Editing a nanobody against the Rho-binding antiterminator

An exposed isoleucine sits at the center of a helical patch on the Rho-binding antiterminator from Gammaproteobacteria. Acidic residues, tyrosines and a leucine surround it, and a nearby loop adds a lysine. Every structure and binding effect described here is computed, not measured.

The target sequence is: MSNILRCDLHDYLEIACLYQYQTTLVLSSGEQYSGVPKTTITKNRDGVKYEVLVVDCEGGQVKEIELLRLKSMHVETPHAKFTDVSFI

The starting nanobody, numbered sequentially rather than by an antibody scheme, is: QVQLQESGGGSVQAGGSLKLSCAASGRTSGINTMGWFRQAPGQDREFVATILRIGIDFYADSVKGRFTISRDNAKNTGYLQMNSLKPEDTAVYYCAAALRFALGTESEYAYWGQGTQVTVSS

A model of the two together, with the target as the first chain:
């Protein structure tokens, strides 16, 4: 199983952060988050690098979501460059 | 490792159209982003348009609605359709490529063509 997100799928996250799209994110676990992606950052856990999406969620909570846990993103913002992405 | 060659430049009257091409050769499989920049005499080079491998495009405000960028990933070739040309569009147009996400910042692009002249007369 690849442990990195494909380059073209990463581009969708970059665009969503750039335009500050309002989104609904679904994780492979079935968890859902509604919010605005802000940036991606690389983190280190016991010498293993991983990347997270920083999301400003409804209610003012900030969540960090590991990119490899993402299943899908739906863009709620009207007239966006795209509306739906599958990360599987 | 990537070579870019522009073509399609020339002279047109204001209101006219031109289509630029950018052929990529060499190790082209890693190209994620293809862009166009332009430089008029005595001015800094400025962003015109860029397109990602996934087909999503971005434009400078000065060309929105008049220019259309496209690419043929199978041919490793990018295109810039320029309509409703104005004298202020006169410049040398440069094709650029990046191996990752890039937009309007020159330093994001690792590979550059030699440029093609576009001249728009009133």
């Amino acid at each position: 199983m690849s442990n990195i997100l494909r380059c073209d799928l990463h581009d969708y996250l970059e665009i969503a952060c750039l335009y500050q799209y309002q989104t609904t994110l679904v994780l492979s676990s079935g968890e859902q988050y509604s919010g605005v992606p802000k940036t991606t950052i690389t983190k280190n856990r016991d010498g293993v690098k991983y990347e997270v999406l920083v999301v400003d969620c409804e209610g003012g909570q900030v969540k960090e979501i590991e990119l490899l846990r993402l299943k899908s993103m739906h863009v709620e913002t009207p007239h966006a460059k795209f509306t739906d992405v599958s990360f599987i | 490792q990537v070579q870019l060659q522009e073509s399609g430049g020339g002279s047109v009257q204001a209101g006219g159209s031109l289509k630029l091409s950018c052929a990529a050769s060499g190790r082209t499989s890693g190209i994620n982003t293809m862009g166009w920049f332009r430089q008029a005499p005595g001015q800094d080079r400025e962003f015109v348009a860029t397109i990602l491998r996934i087909g999503i495009d971005f434009y400078a405000d000065s060309v929105k609605g008049r220019f259309t960028i496209s690419r043929d990933n199978a041919k490793n070739t990018g295109y810039l359709q320029m309509n409703s040309l104005k004298p202020e569009d006169t410049a040398v147009y440069y094709c650029a490529a990046a191996l990752r996400f890039a937009l309007g910042t020159e330093s994001e692009y690792a590979y550059w063509g030699q440029g093609t002249q576009v001249t728009v007369s009133s």

The central isoleucine is the target's I15. Edits are always to the binder, and each design is compared with the parent sequence, the best one so far.

We begin with N32K and T33S in CDR1 and F58E in CDR2. N32 touches the target's C7 and hydrogen-bonds to D11, T33 has no steady contact, and F58 lies against I15, Y19 and K81. This variant is predicted to be a stronger binder than the starting nanobody and becomes the parent sequence. The pose shifts: K32 forms a salt bridge with the target's E14, E58 pairs with K81 and hydrogen-bonds to Y19, and the unedited R53 reaches D11. Matching the charges around I15 probably helps, though no single edit can be credited.

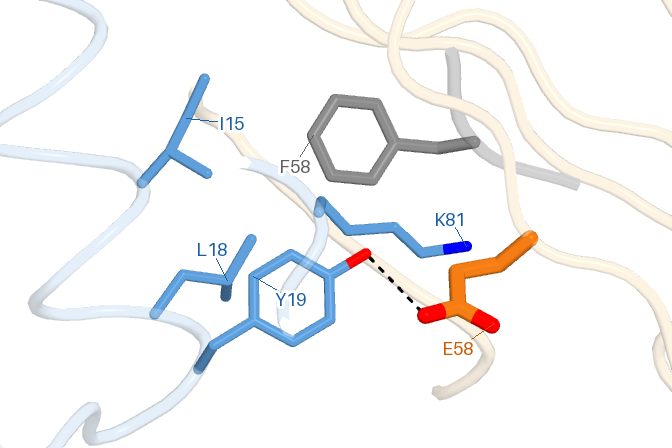
F58E beside target I15, L18, Y19 and K81, with the old side chain gray, the new one orange and the target's residues blue. In every panel, a dashed line is a polar contact in that particular model; a bond that most other predictions lack is treated as absent in the text.

Next come R53K and D57Y in CDR2, where R53 pairs with the target's D11 and the backbone of D57 hydrogen-bonds to K81. Introducing them decreases predicted affinity. Both interactions survive, so the contacts do not explain the drop.

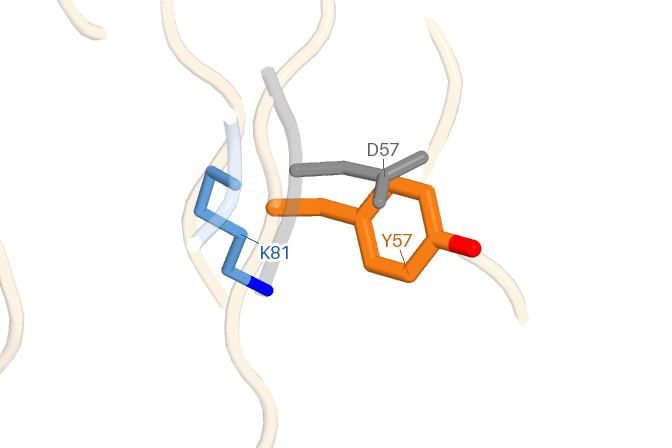
D57Y beside target K81.

I54T changes a CDR2 residue resting on the target's D11, Y12 and I15, while S107P changes a CDR3 residue with no steady contact. As long as both are included, the binder is expected to outbind the parent sequence, so they carry forward. The contacts stay the same. Threonine may suit this partly polar spot, or proline may stiffen the loop.

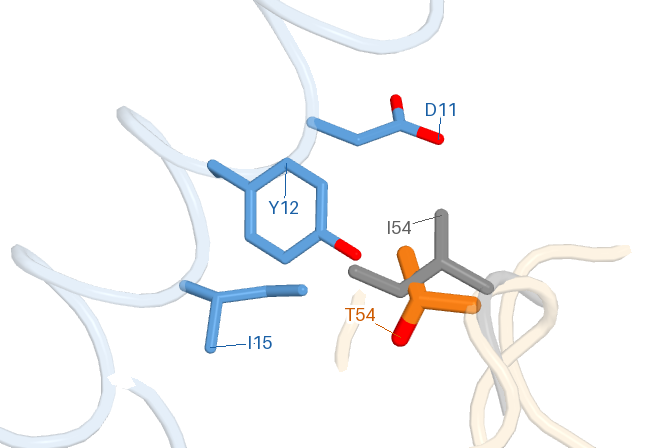
I54T beside target D11, Y12 and I15.

K32H, T54G and E58F replace the binder's partners for E14, for the D11, Y12 and I15 patch, and for Y19 and K81, respectively. Think of this set as a large downgrade to predicted binding. H32 hydrogen-bonds to the target's D11, G54 only grazes the surface, and F58 makes nonpolar contacts. The salt bridges vanish, including that of R53, which likely accounts for much of the loss.

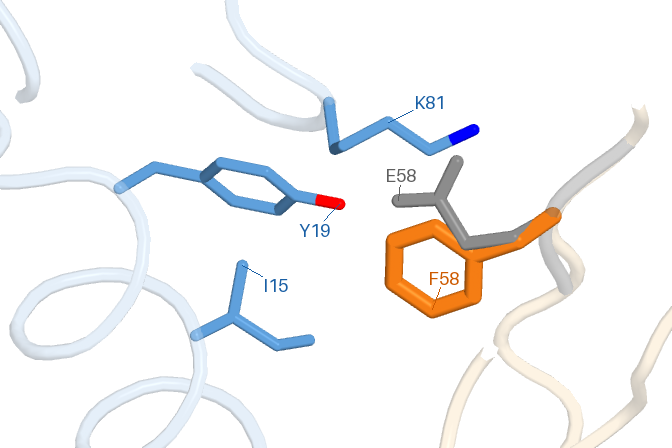
E58F beside target I15, Y19 and K81, with the old binder laid onto the new pose.

R53Y, T54F and E58W put aromatic rings at CDR2 positions that meet the target's D11, Y12, I15, Y19 and K81. In our computational screen, they are predicted to weaken binding sharply. No reliable pose emerges, perhaps because bulky rings crowd the helix while charge pairs are lost.

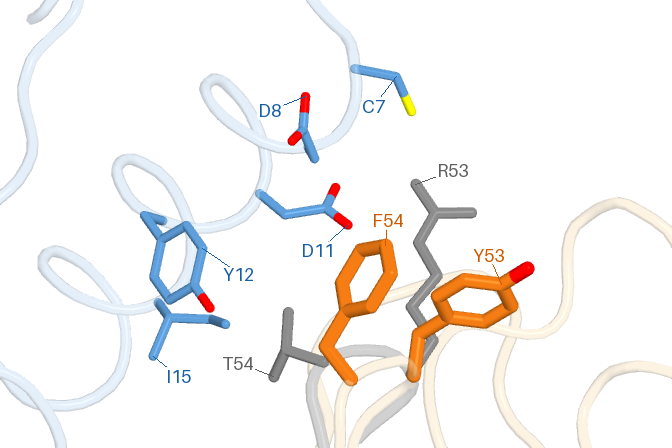
T54F and R53Y near target D11, Y12 and I15, laid onto the parent's pose.

L52R, F101W and L103G alter the binder's nonpolar center: L52 touches the target's I15, F101 covers D11, E14 and I15, and L103 meets L18 and Y19. With these in place, the binder is predicted to fall far short of the parent sequence. Its placement is uncertain. Added charge, added bulk or the missing leucine side chain could each spoil the fit.

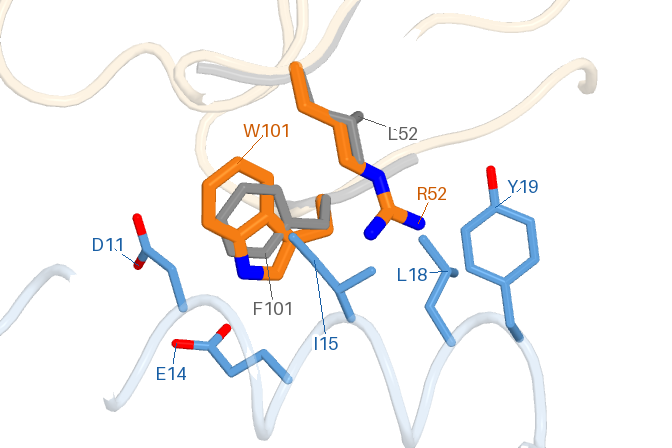
F101W and L52R near target E14, I15 and L18, laid onto the parent's pose.

K32H and E58F return with T54 left alone, changing the residues paired with the target's E14 and K81. This variant is predicted to be a much weaker binder than the parent sequence. It has no dependable pose. Keeping the threonine does not rescue it, which suggests that at least one of these charges matters.

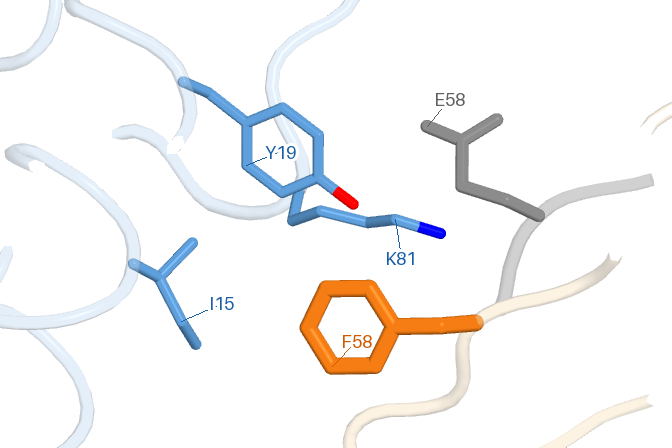
E58F beside target I15, Y19 and K81.

T54Y and F101V change residues that both lean on the target's D11 and I15. Introducing them greatly decreases predicted affinity. The model cannot settle on a pose. Tyrosine may be too large for its spot, and valine too short to replace the ring.

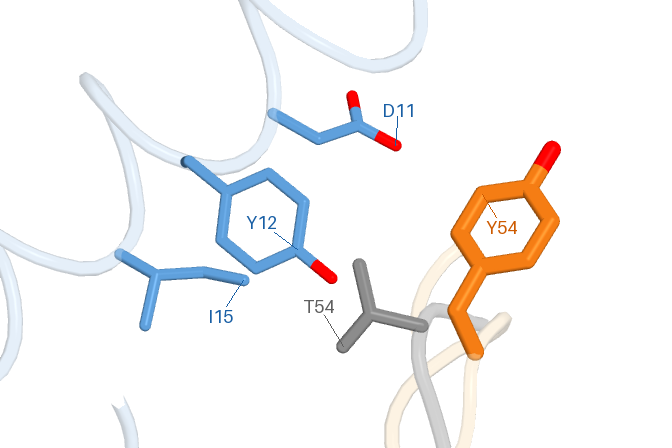
T54Y near target D11, Y12 and I15, laid onto the parent's pose.

L52Y and F101R also edit side chains resting on the target's I15. As long as they are included, the binder is expected to underperform the parent sequence badly. No trustworthy pose results. Arginine might seem to suit the acidic D11 and E14, but both edits bring polar groups toward I15, which may be costly to bury.

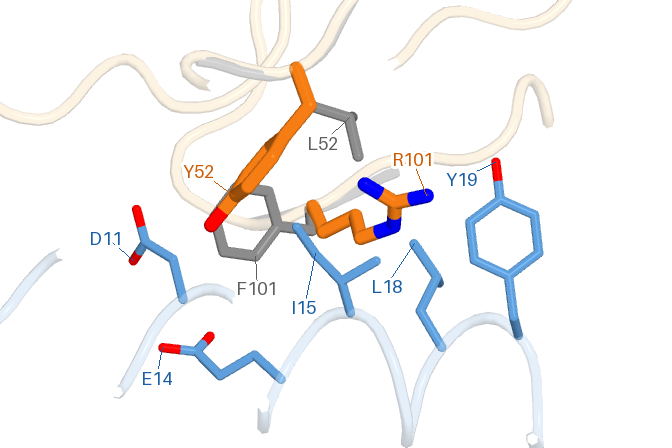
F101R and L52Y near target D11, E14 and I15, laid onto the parent's pose.

L52S and F101D revisit those I15 contacts, joined by A102R at a CDR3 residue that brushes the target's L18. Think of this combination as a severe downgrade to predicted binding. The pose is unresolved. The edits plausibly uncover I15 and put a negative charge next to the target's acids.

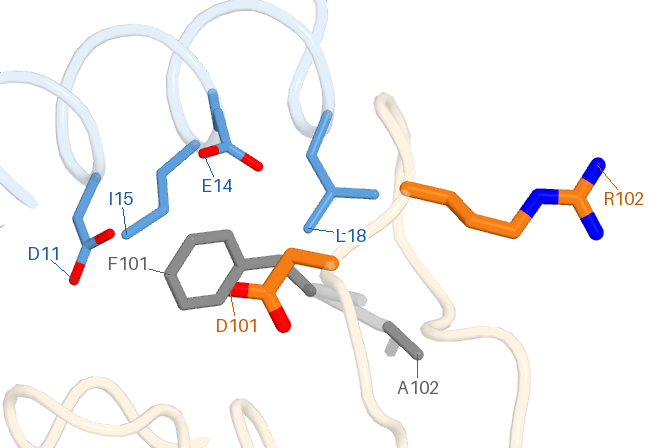
F101D and A102R near target D11, E14, I15 and L18, laid onto the parent's pose.

K32R and R53P change the partners of the target's E14 and D11. In our computational screen, they are predicted to weaken binding greatly. R32 turns to D11 and C7, leaving E14 without its salt bridge, and P53 hardly reaches the target. T54 loses I15, and E58 no longer lies snugly against Y19 and K81. A positive charge at position 32 seems insufficient when the surrounding fit changes.

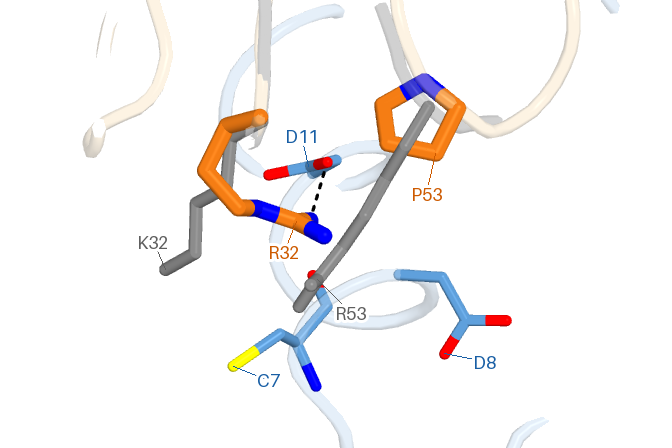
K32R and R53P near target C7, D8 and D11, with the old binder laid onto the new pose.

R53W replaces the arginine paired with the target's D11, and L103Y replaces the leucine against L18 and Y19. With both in place, the binder is predicted to trail the parent sequence by a wide margin. Its position is undetermined. Tryptophan cannot form the salt bridge, and either ring might crowd the interface.

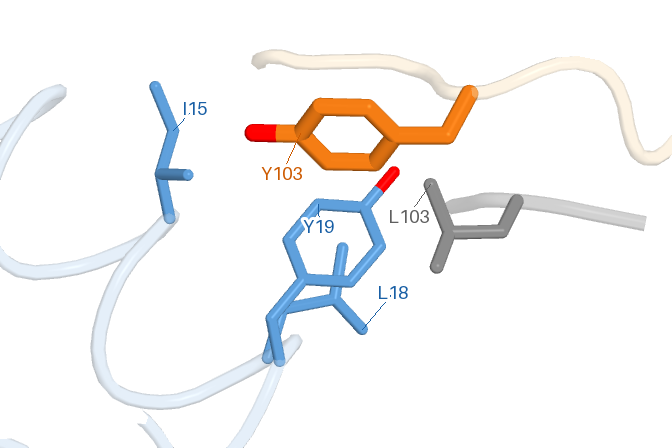
L103Y beside target I15, L18 and Y19.

L52F enlarges a residue touching the target's I15, and A102S changes one that skims L18. This variant is predicted to be a stronger binder and becomes the parent sequence. F52 spans both I15 and L18, while S102 has no steady contact. Broader nonpolar coverage is the likely reason, although the edits are not tested separately.

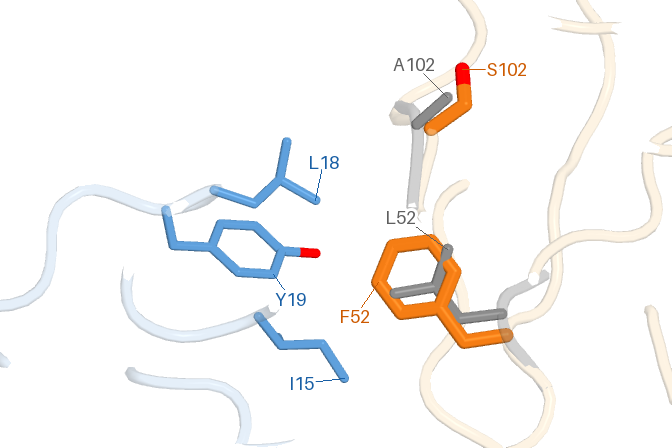
L52F and A102S beside target I15, L18 and Y19.

I56E changes a CDR2 residue lying against the target's I15 and K81, and L103M changes the contact with L18 and Y19. Introducing them decreases predicted affinity. M103 keeps the same partners and F52 gains Y19, but E56 leaves I15 and touches K81 without forming a salt bridge. The lost nonpolar contact may be the cost.

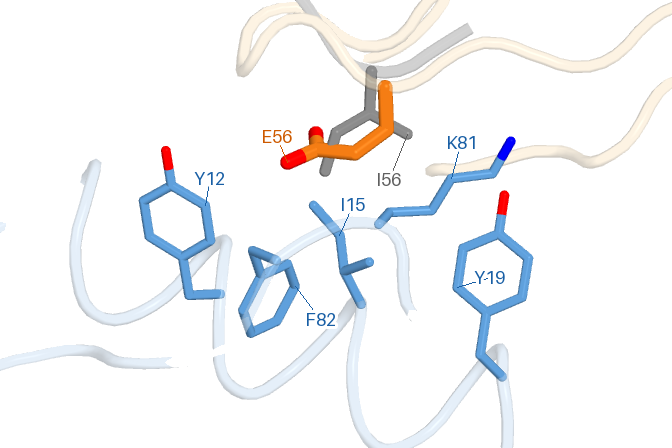
I56E beside target I15, Y19 and K81.

F52L and E58F restore starting residues at positions now meeting the target's I15 and L18, and Y19 and K81. As long as both are included, the binder is expected to underperform the parent sequence substantially. L52 loses L18, and F58 only glances off Y19. Both the smaller nonpolar patch and the missing polar bonds probably contribute.

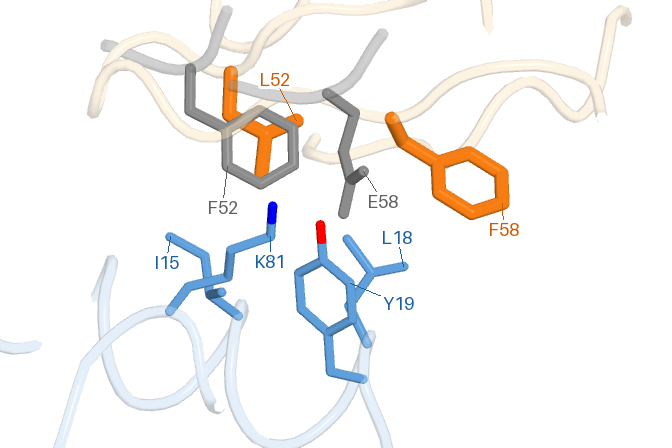
E58F and F52L beside target I15, L18, Y19 and K81.

T54A trims the side chain on the target's D11, Y12 and I15, while E58F replaces the partner of Y19 and K81. Think of the pair as a major downgrade to predicted binding. No convincing pose is found. Every design that removes E58 fares poorly, suggesting that it matters, though other edits always accompany its removal.

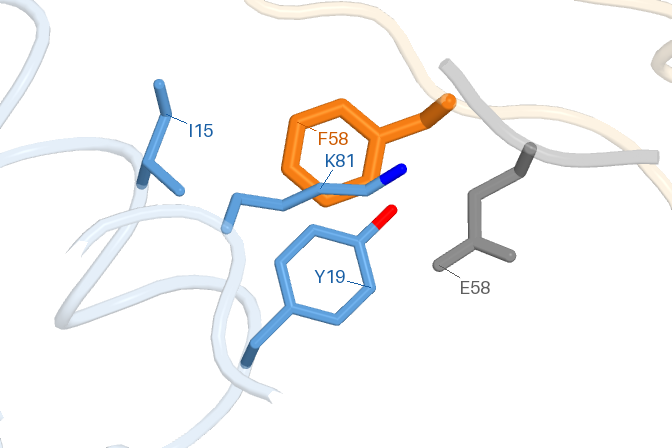
E58F beside target I15, Y19 and K81.

R53K and L103Y combine edits to the partner of the target's D11 and the residue against L18 and Y19. In our computational screen, they are predicted to weaken binding steeply. The new residues keep the same partners, so the contacts offer no explanation. Each edit also appears in an earlier unfavorable design, leaving either one suspect.

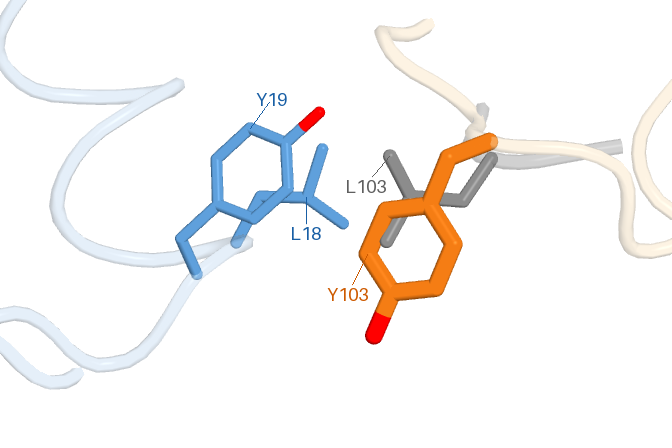
L103Y beside target L18 and Y19.

The best design carries N32K, T33S, L52F, I54T, F58E, A102S and S107P. It has a confidently modelled interface and is predicted to bind far better than the starting nanobody.

Its sequence is: QVQLQESGGGSVQAGGSLKLSCAASGRTSGIKSMGWFRQAPGQDREFVATIFRTGIDEYADSVKGRFTISRDNAKNTGYLQMNSLKPEDTAVYYCAAALRFSLGTEPEYAYWGQGTQVTVSS

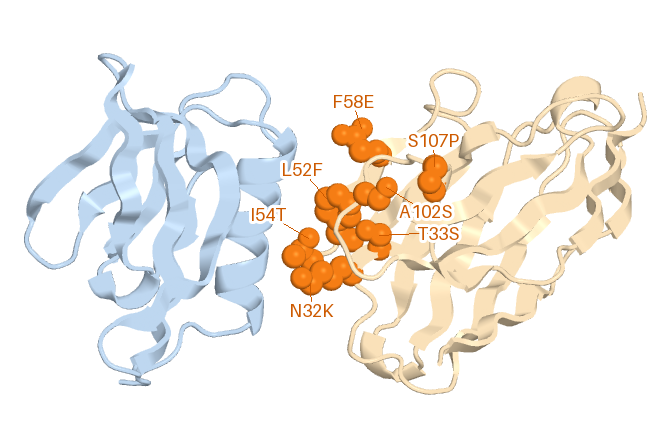
The final complex, with the target pale blue, the binder pale orange and the side chains that differ from the start as orange spheres.

For this target, the predictions favor a nonpolar center ringed by complementary charges. The binder's F52, I56 and F101 cover the target's I15, L103 meets L18 and Y19, and a compact T54 fits beside D11 and Y12. Around them, the binder's K32 pairs with E14, R53 with D11, and E58 with K81 while hydrogen-bonding to Y19. The backbone at position 57 also bonds to K81.

The predictions argue against removing those charges, placing charged groups over I15, replacing F101, or putting aromatic rings at positions 53, 54, 58 or 103. Because all edits are tested in combination, these preferences are firmer as an overall pattern than for any single position.